User: How does a small protein grip a surface of exposed aromatic rings, strand edges and loops, with charged groups scattered among them? The target is an L,D-transpeptidase from Cyanophyceae, and the starting design is a 92-residue minibinder.

Target sequence: MTMRITIDLSDRRLTLYQGDTILHSYPIAVGREGWQTPTGEFEVQQMVQDPAWMNPFTREVIDGGHPRNPLGSYWIGFWTDGTNWVGMHGTPNPETVGTAASHGCIRLYNDDIQALFAQVRMGTPVTVVP

Starting binder: DRRRRARRLIRRAKRVRNRIVRLVQRIDPNDRRGRRRLRRLFRRALRIADRYARVTGDEDVRDTAFETFYYDPNTGTVIAIPDGVSLEDYFR

Predicted structure:
């Protein structure tokens, strides 16, 4: 049985399946009006544990996991338009999970993205529905 | 009407965002002229966010960037994502 991800934007839930069996369901933040998360059939194309953050003005790179890194611990990318990547990541702002708060990406609680990251791999199907 | 104005501001914001992303990906660490251009683009993005907030009531847009940047240490590349961090983090 293969793993697959379904992201329901209207319900603001991400469901991890093994075959037809639901393994986990997580609340998520999604893209806000005007910055909607892309819908369609995709696959996992990027996986980064503890991504570093780069300050675009100073070019300082802050390691993943460092207290001054404003990003979550994990990144799973599934779509690009050639300029930007959309994917799943953790958040320092857990109050936004369950809302349409982002500019396109999917936010999960930090424990949830960690659990998801451990169970998926490159090429895992990702279906995004309205 | 209000929705049409909001859509125009979103299109403008996305164009400025993409210019910022392309510039960030090309700037040499020591390129002071490029960094000044980046600051001008960022200020333009903030003005658009302010207008958008006034049109829509979405005040959260004022306090965050439209995008941020992962650095992938395995490939040495910058990954731009359409999700922001607080402006405080950008200028800390």
């Amino acid at each position: 049985m293969t793993m697959r991800i379904t992201i329901d934007l209207s319900d603001r839930r991400l469901t991890l399946y093994q075959g037809d069996t639901i393994l986990h369901s997580y609340p998520i933040a999604v893209g806000r009006e005007g910055w909607q998360t892309p819908t369609g059939e995709f696959e996992v194309q990027q996986m980064v544990q503890d991504p570093a953050w780069m300050n675009p003005f100073t070019r300082e790179v802050i390691d993943g996991g460092h207290p001054r890194n404003p990003l979550g611990s994990y990144w799973i990318g599934f779509w690009t338009d050639g300029t930007n990547w959309v994917g799943m990541h953790g958040t320092p702002n857990p109050e936004t999970v369950g809302t349409a708060a982002s500019h396109g990406c999917i936010r999960l609680y930090n424990d949830d993205i960690q659990a998801l990251f451990a169970q998926v791999r490159m090429g895992t199907p990702v279906t995004v529905v309205p | 009407d209000r929705r049409r104005r909001a859509r125009r501001l979103i299109r403008r914001a996305k164009r400025v965002r993409n210019r910022i992303v392309r510039l960030v990906q090309r700037i040499d660490p020591n390129d002071r002229r490029g960094r000044r251009r980046l600051r001008r683009l960022f200020r333009r993005a903030l003005r658009i966010a302010d207008r958008y907030a006034r049109v829509t009531g979405d005040e959260d847009v004022r306090d965050t960037a439209f995008e941020t940047f992962y650095y992938d240490p395995n490939t040495g590349t910058v990954i731009a994502i359409p999700d922001g961090v607080s402006l405080e983090d950008y200028f800390r």

Expert: It has to cover greasy groups while giving buried polar atoms a partner. The starting binder lays its helices against the target's Trp35, Pro56, Phe57 and Thr83, pairs its strands with the target's backbone around Met54 and Trp85, and runs a loop past the target's Cys105. All structures and effects here are a model's predictions, plausible but not verified by experiment.

User: Each step is judged against the incumbent, the best design so far. Does mutating the binder's Ile81 to Trp reduce predicted binding?

Expert: Yes, it reduces it sharply. Ile81, on the second strand, nestles against the target's Trp75, Trp85 and Cys105. Tryptophan meets the target's Pro56 instead, the binder shifts, and its Phe69 loses a backbone hydrogen bond to the target's Met54. The ring is probably too bulky for the original space.

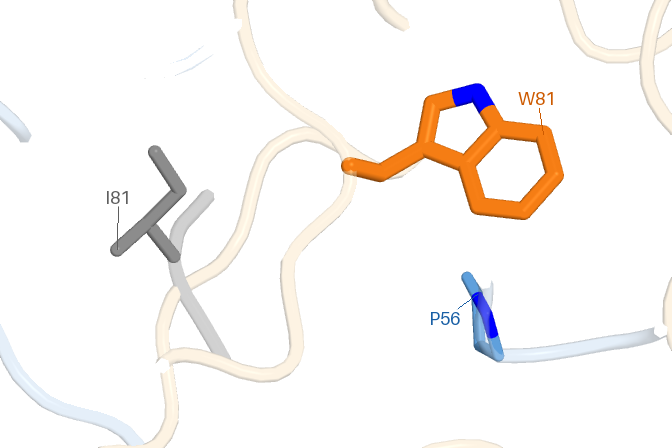
Ile81 to Trp near the target's Pro56, with the old binder overlaid on the new pose, the old side chain gray, the new one orange and target residues blue. Here and below, any dashes link polar atoms that lie close in one sampled model; some don't hold up in repeat predictions, and the text doesn't count them.

User: Should Phe42 to Arg be considered a gain-of-binding variant?

Expert: No, it is predicted to lose binding heavily. Phe42, in the binder's second helix, rests against the target's Phe57. With arginine, the model finds no reliable placement for the binder, which suggests that a charged side chain cannot replace this aromatic contact.

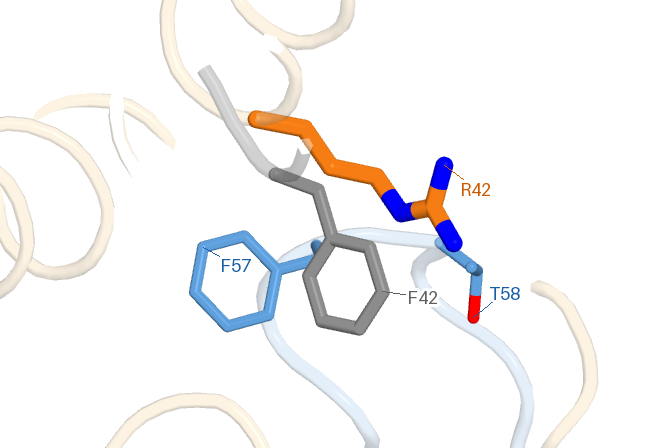
Phe42 to Arg, with the target's Phe57 and Thr58.

User: Does Ile10 to Arg reduce the binder's affinity for the target?

Expert: Yes, predicted affinity falls steeply. Ile10, in the first helix, covers the target's Gly34 and Trp35. The mutant has no trustworthy docked structure, so I can only infer that this patch prefers a compact hydrocarbon to a long, charged chain.

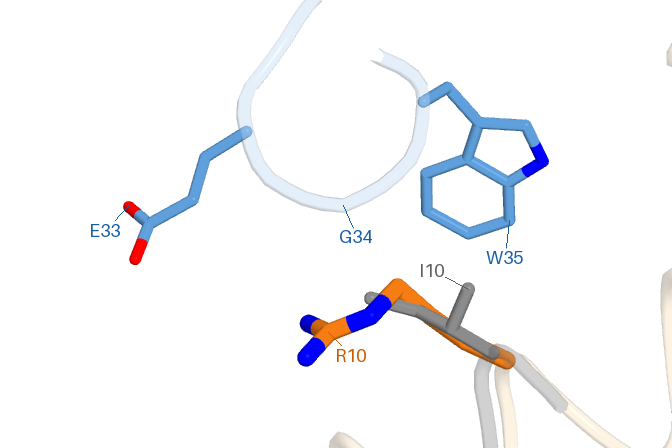
Ile10 to Arg, with the target's Glu33, Gly34 and Trp35.

User: Tell me if Phe69 to Tyr compromises binding.

Expert: Yes, modelled binding is compromised. Phe69, on the first strand, pairs with the backbone of the target's Met54 and touches its Pro56. Tyrosine ends up among the target's Leu71, Trp75 and Cys105, hydrogen-bonding to its His89 and the backbone of its Trp85. One added hydroxyl thus comes with a shifted pose, whose new contacts apparently do not repay the lost ones.

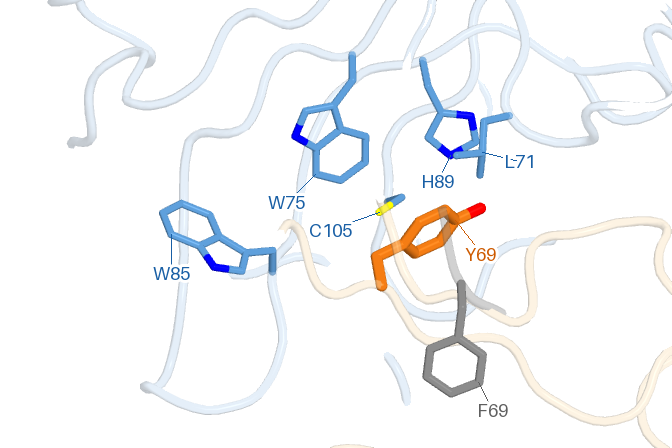
Phe69 to Tyr, with the old binder overlaid on the new pose, beside the target's Leu71, Trp75, Trp85, His89 and Cys105.

User: Is Tyr70 to Trp expected to be affinity-enhancing or affinity-reducing?

Expert: Expected to be strongly reducing. Tyr70, also on the first strand, fits against the target's Pro51, Leu71 and Trp75. Tryptophan only grazes the target's Pro56, Thr83 and Trp85, as the binder moves and loses its pairing with the target's Met54. The double ring may simply not fit.

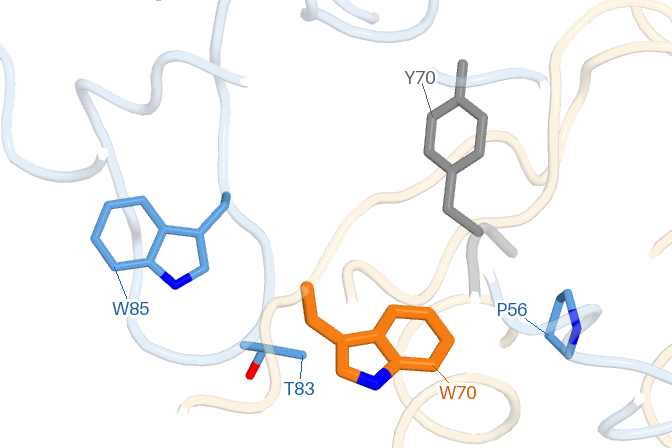
Tyr70 to Trp, with the old binder overlaid on the new pose, near the target's Pro56, Thr83 and Trp85.

User: Gain, loss or no change from Pro29 to Phe?

Expert: A predicted loss. Pro29, in a binder loop, just brushes the target's Arg59. Phenylalanine reaches the target's Met54, Pro56 and Arg59, and its backbone hydrogen-bonds to that arginine. However, the binder's Val24 loses its own hold on Pro56 and Arg59, so the new ring seems to displace contacts as much as add them.

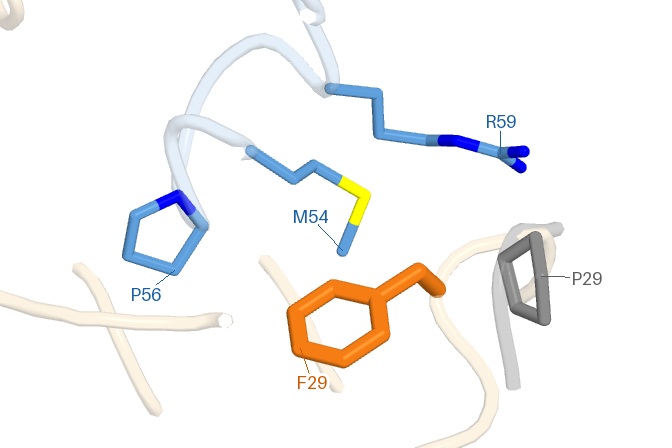
Pro29 to Phe, with the target's Met54, Pro56 and Arg59.

User: Does Tyr52 to Gly reduce binding to the target?

Expert: Yes, the predicted reduction is large. Tyr52, in the second helix, leans on the target's Trp35, and with glycine no dependable pose emerges. Glycine removes the ring and also tends to destabilize helices; either could be responsible.

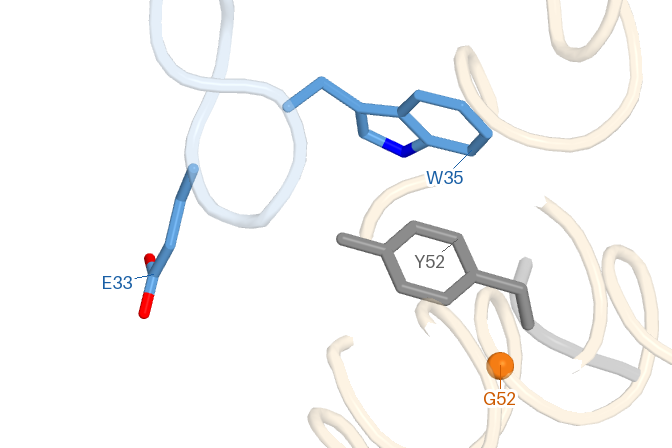
Tyr52 to Gly, with the target's Glu33 and Trp35.

User: Should the binder's Val85 to Trp count as a gain-of-binding variant?

Expert: No, it loses binding in the model. This loop valine touches the target's Pro70, whereas tryptophan reaches its Leu71 and Pro92. Elsewhere, the binder's Val24, Leu38 and Ile81 each give up a contact, hinting that accommodating the ring disturbs the wider fit.

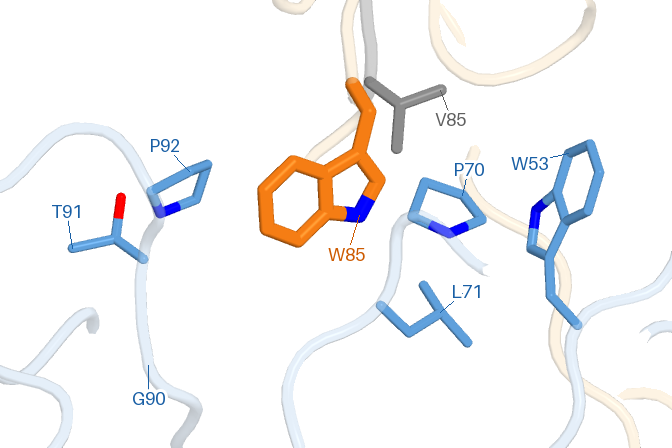
The binder's Val85 to Trp, with target residues including Pro70, Leu71 and Pro92.

User: Does Pro82 to Leu reduce the binder's affinity?

Expert: No, it raises predicted affinity. Pro82, in the loop after the second strand, lies against the target's Val86 and His103 to Cys105, forming backbone hydrogen bonds with His103 and Gly104. Leucine contacts the target's Asn84, Val86 and His103, and its backbone bonds to Trp85, Gly104 and Cys105.

Unlike proline, leucine has a backbone NH to donate. That and its greasy side chain may outweigh the binder's Tyr70 slipping off the target's Leu71 and Trp75. This mutant becomes the incumbent.

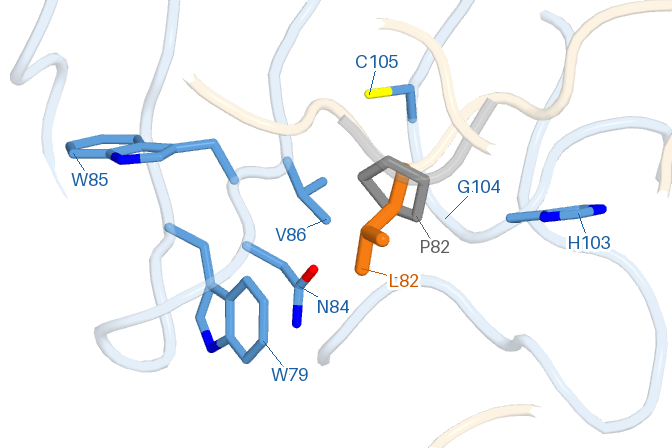
Pro82 to Leu, with target residues including Asn84, Trp85, Val86, His103, Gly104 and Cys105.

User: Tell me if Asp83 to Leu compromises binding.

Expert: Yes, predicted binding is severely compromised. In the same binder loop, Asp83 hydrogen-bonds to the target's His89, touches its Cys105 and forms a salt bridge with its Arg107. Leucine makes no lasting contact, presumably because it can neither accept that hydrogen bond nor balance the charge.

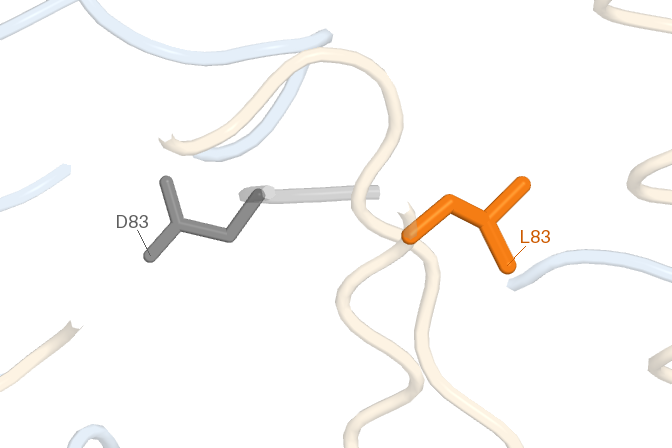
Asp83 to Leu, with the old binder overlaid on the new pose and no target residue near enough to draw.

User: Is Asn18 to Ser expected to enhance or reduce affinity?

Expert: Expected to reduce it greatly. From the first helix, Asn18 touches the target's Thr83 and hydrogen-bonds to its Asn84. Serine keeps neither contact; although polar, it is probably too short to span the gap.

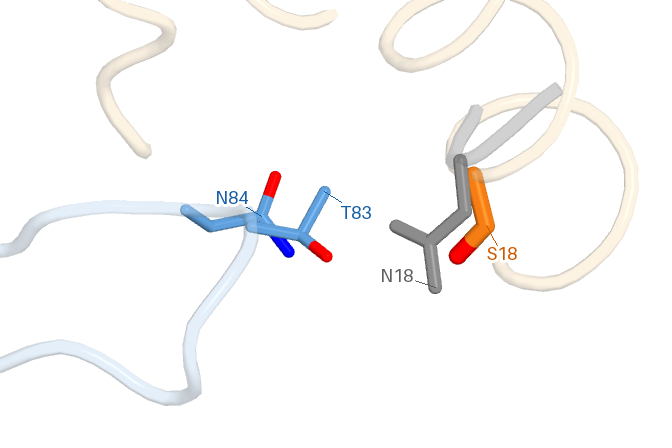
Asn18 to Ser, with the target's Thr83 and Asn84.

User: Gain, loss or no change from Tyr70 to Leu?

Expert: A predicted gain. In the incumbent, Tyr70 sits against the target's Val48 and Pro51. Leucine keeps Pro51 and recovers the target's Leu71 and Trp75, while the binder's Tyr52 gains a hydrogen bond to the backbone of the target's Glu33. Given how tryptophan fares here, this hydrophobic recess seems to suit a smaller, branched side chain. The new incumbent carries both Leu70 and Leu82.

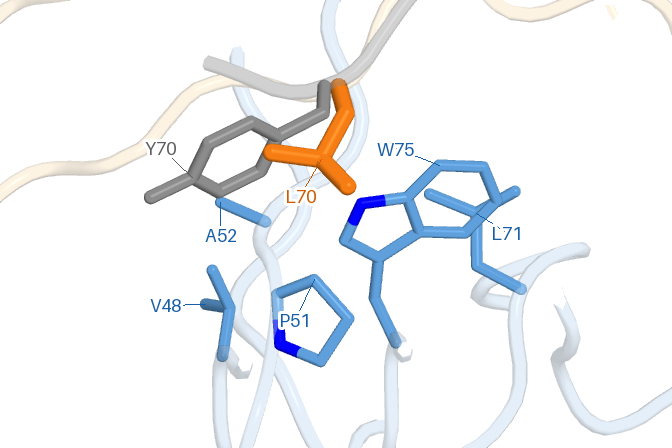
Tyr70 to Leu, with the target's Val48, Pro51, Ala52, Leu71 and Trp75.

User: Does Leu82 to His reduce binding?

Expert: Yes, markedly so in the prediction. Like leucine, histidine touches the target's Asn84 and Val86 and forms backbone bonds with its Trp85, Gly104 and Cys105. The binder's Tyr52 loses its bond to the target's Glu33, but the contacts do not really explain so large a drop.

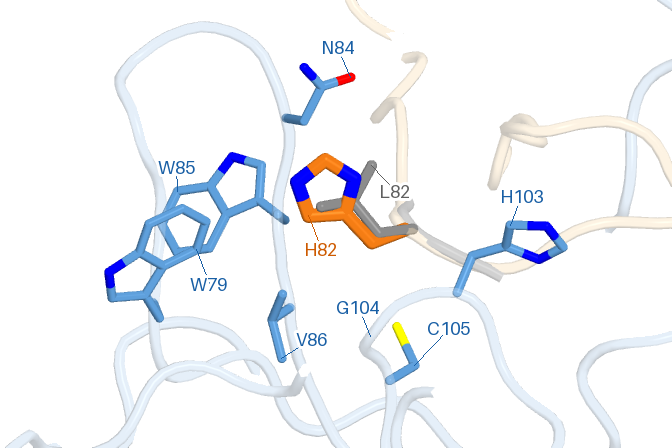
Leu82 to His, with target residues including Asn84, Trp85, Val86, Gly104 and Cys105.

User: Should Leu82 to Asp be considered a gain-of-binding variant?

Expert: No, it is expected to lose binding. Aspartate retains leucine's contacts and adds a hydrogen bond to the target's Asn84, but the binder's Asn18 loses its bond to that same residue. The exchange, together with a charge beside the target's Val86, may cost more than a new salt bridge from the binder's Arg17 to the target's Asp81 returns.

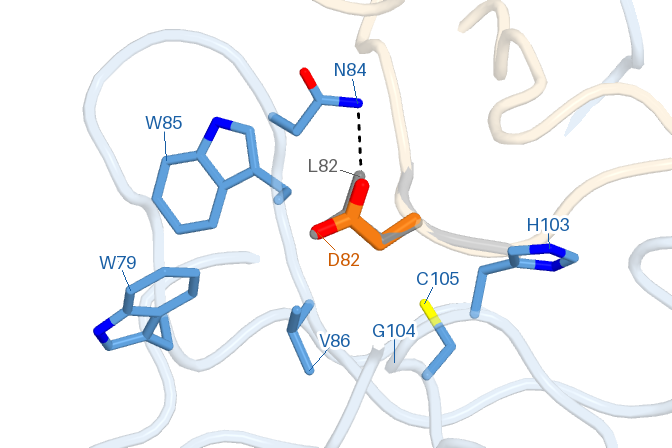
Leu82 to Asp, with target residues including Asn84, Trp85 and Val86.

User: Does Phe91 to Ile reduce the binder's affinity?

Expert: No, it leaves predicted affinity about as it is. Phe91, in the third helix, lies against the target's Phe57, which isoleucine only skims. This contact appears dispensable, perhaps because other binder residues also cover that ring. With no clear gain, the incumbent keeps Phe91.

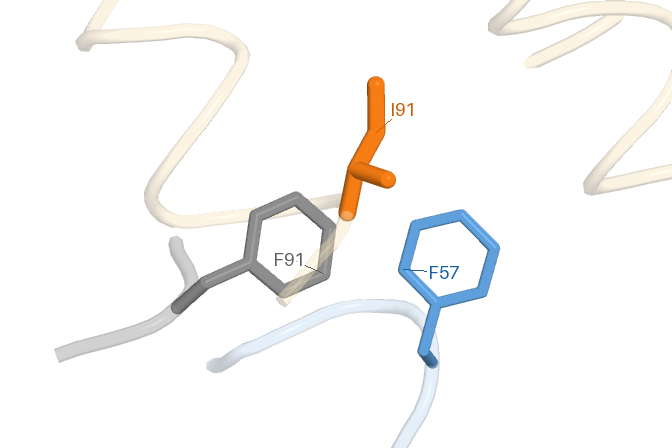
Phe91 to Ile, with the target's Phe57.

User: Tell me if Leu82 to Arg compromises binding.

Expert: Yes, computed binding is compromised. Arginine preserves leucine's contacts and adds hydrogen bonds to the backbone of the target's Trp35, Gln36 and His103, while the binder's Tyr52 loses its bond to the target's Glu33. The extra bonds may not repay the cost of stripping water from a charged group.

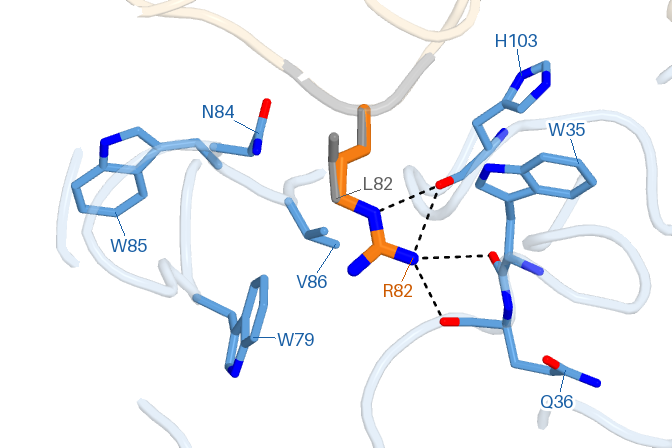
Leu82 to Arg, with target residues including Trp35, Gln36, Asn84, Val86 and His103.

User: Is Leu82 to Gly expected to be affinity-enhancing or affinity-reducing?

Expert: Expected to be strongly reducing. Glycine keeps the backbone bonds and adds one to the target's His103, but gives up leucine's packing against the target's Asn84 and Val86. The binder's Phe66 also leaves the target's Trp35 and His103. Backbone bonding alone appears insufficient, and glycine may loosen the loop too.

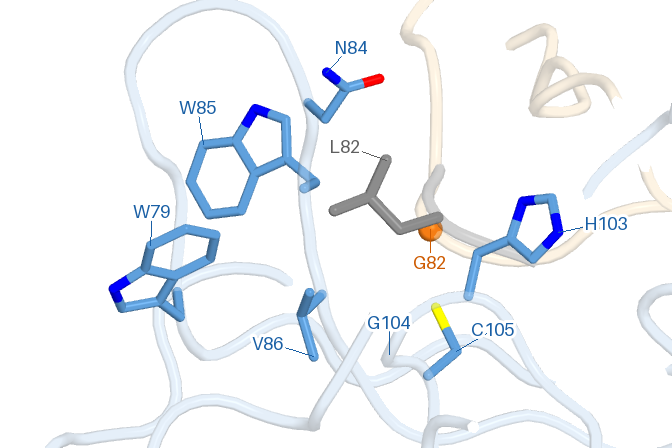
Leu82 to Gly, with target residues including Asn84, Trp85, Val86, His103, Gly104 and Cys105.

User: Which design comes out best overall?

Expert: The one combining Pro82 to Leu with Tyr70 to Leu. It is predicted to bind far better than the starting design, and its interface is modelled with confidence.

Final binder: DRRRRARRLIRRAKRVRNRIVRLVQRIDPNDRRGRRRLRRLFRRALRIADRYARVTGDEDVRDTAFETFLYDPNTGTVIAILDGVSLEDYFR

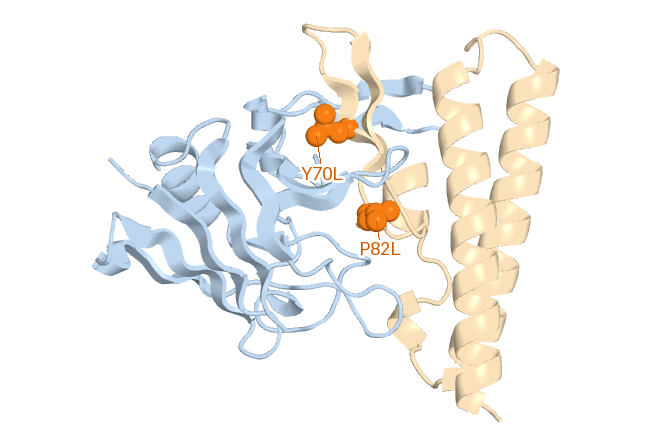
The whole final complex, with the target pale blue, the binder pale orange and the side chains that differ from the start as orange spheres.

User: So what does this target want from a binder?

Expert: The predictions favor medium-sized hydrophobic side chains along the binder's central strands and the adjoining loop: Leu70 and Ile81 against the target's Leu71 and Trp75, and Leu82 against its Val86. They also favor keeping Phe69 and the backbone pairing on both strands.

On the binder's helices, they favor Ile10 and Tyr52 over the target's Trp35, and Phe42 against its Phe57, while position 91 tolerates isoleucine. The favored polar groups have the right reach and charge for their partners: the binder's Asn18 for the target's Asn84, and its Asp83 for the target's His89 and Arg107.

They disfavor tryptophan at binder positions 70, 81 and 85, phenylalanine at 29, arginine at 10 and 42, glycine at 52, and histidine, aspartate, arginine or glycine at 82. Extra contacts at one residue are a poor guide, because they often come with losses elsewhere in the modelled interface.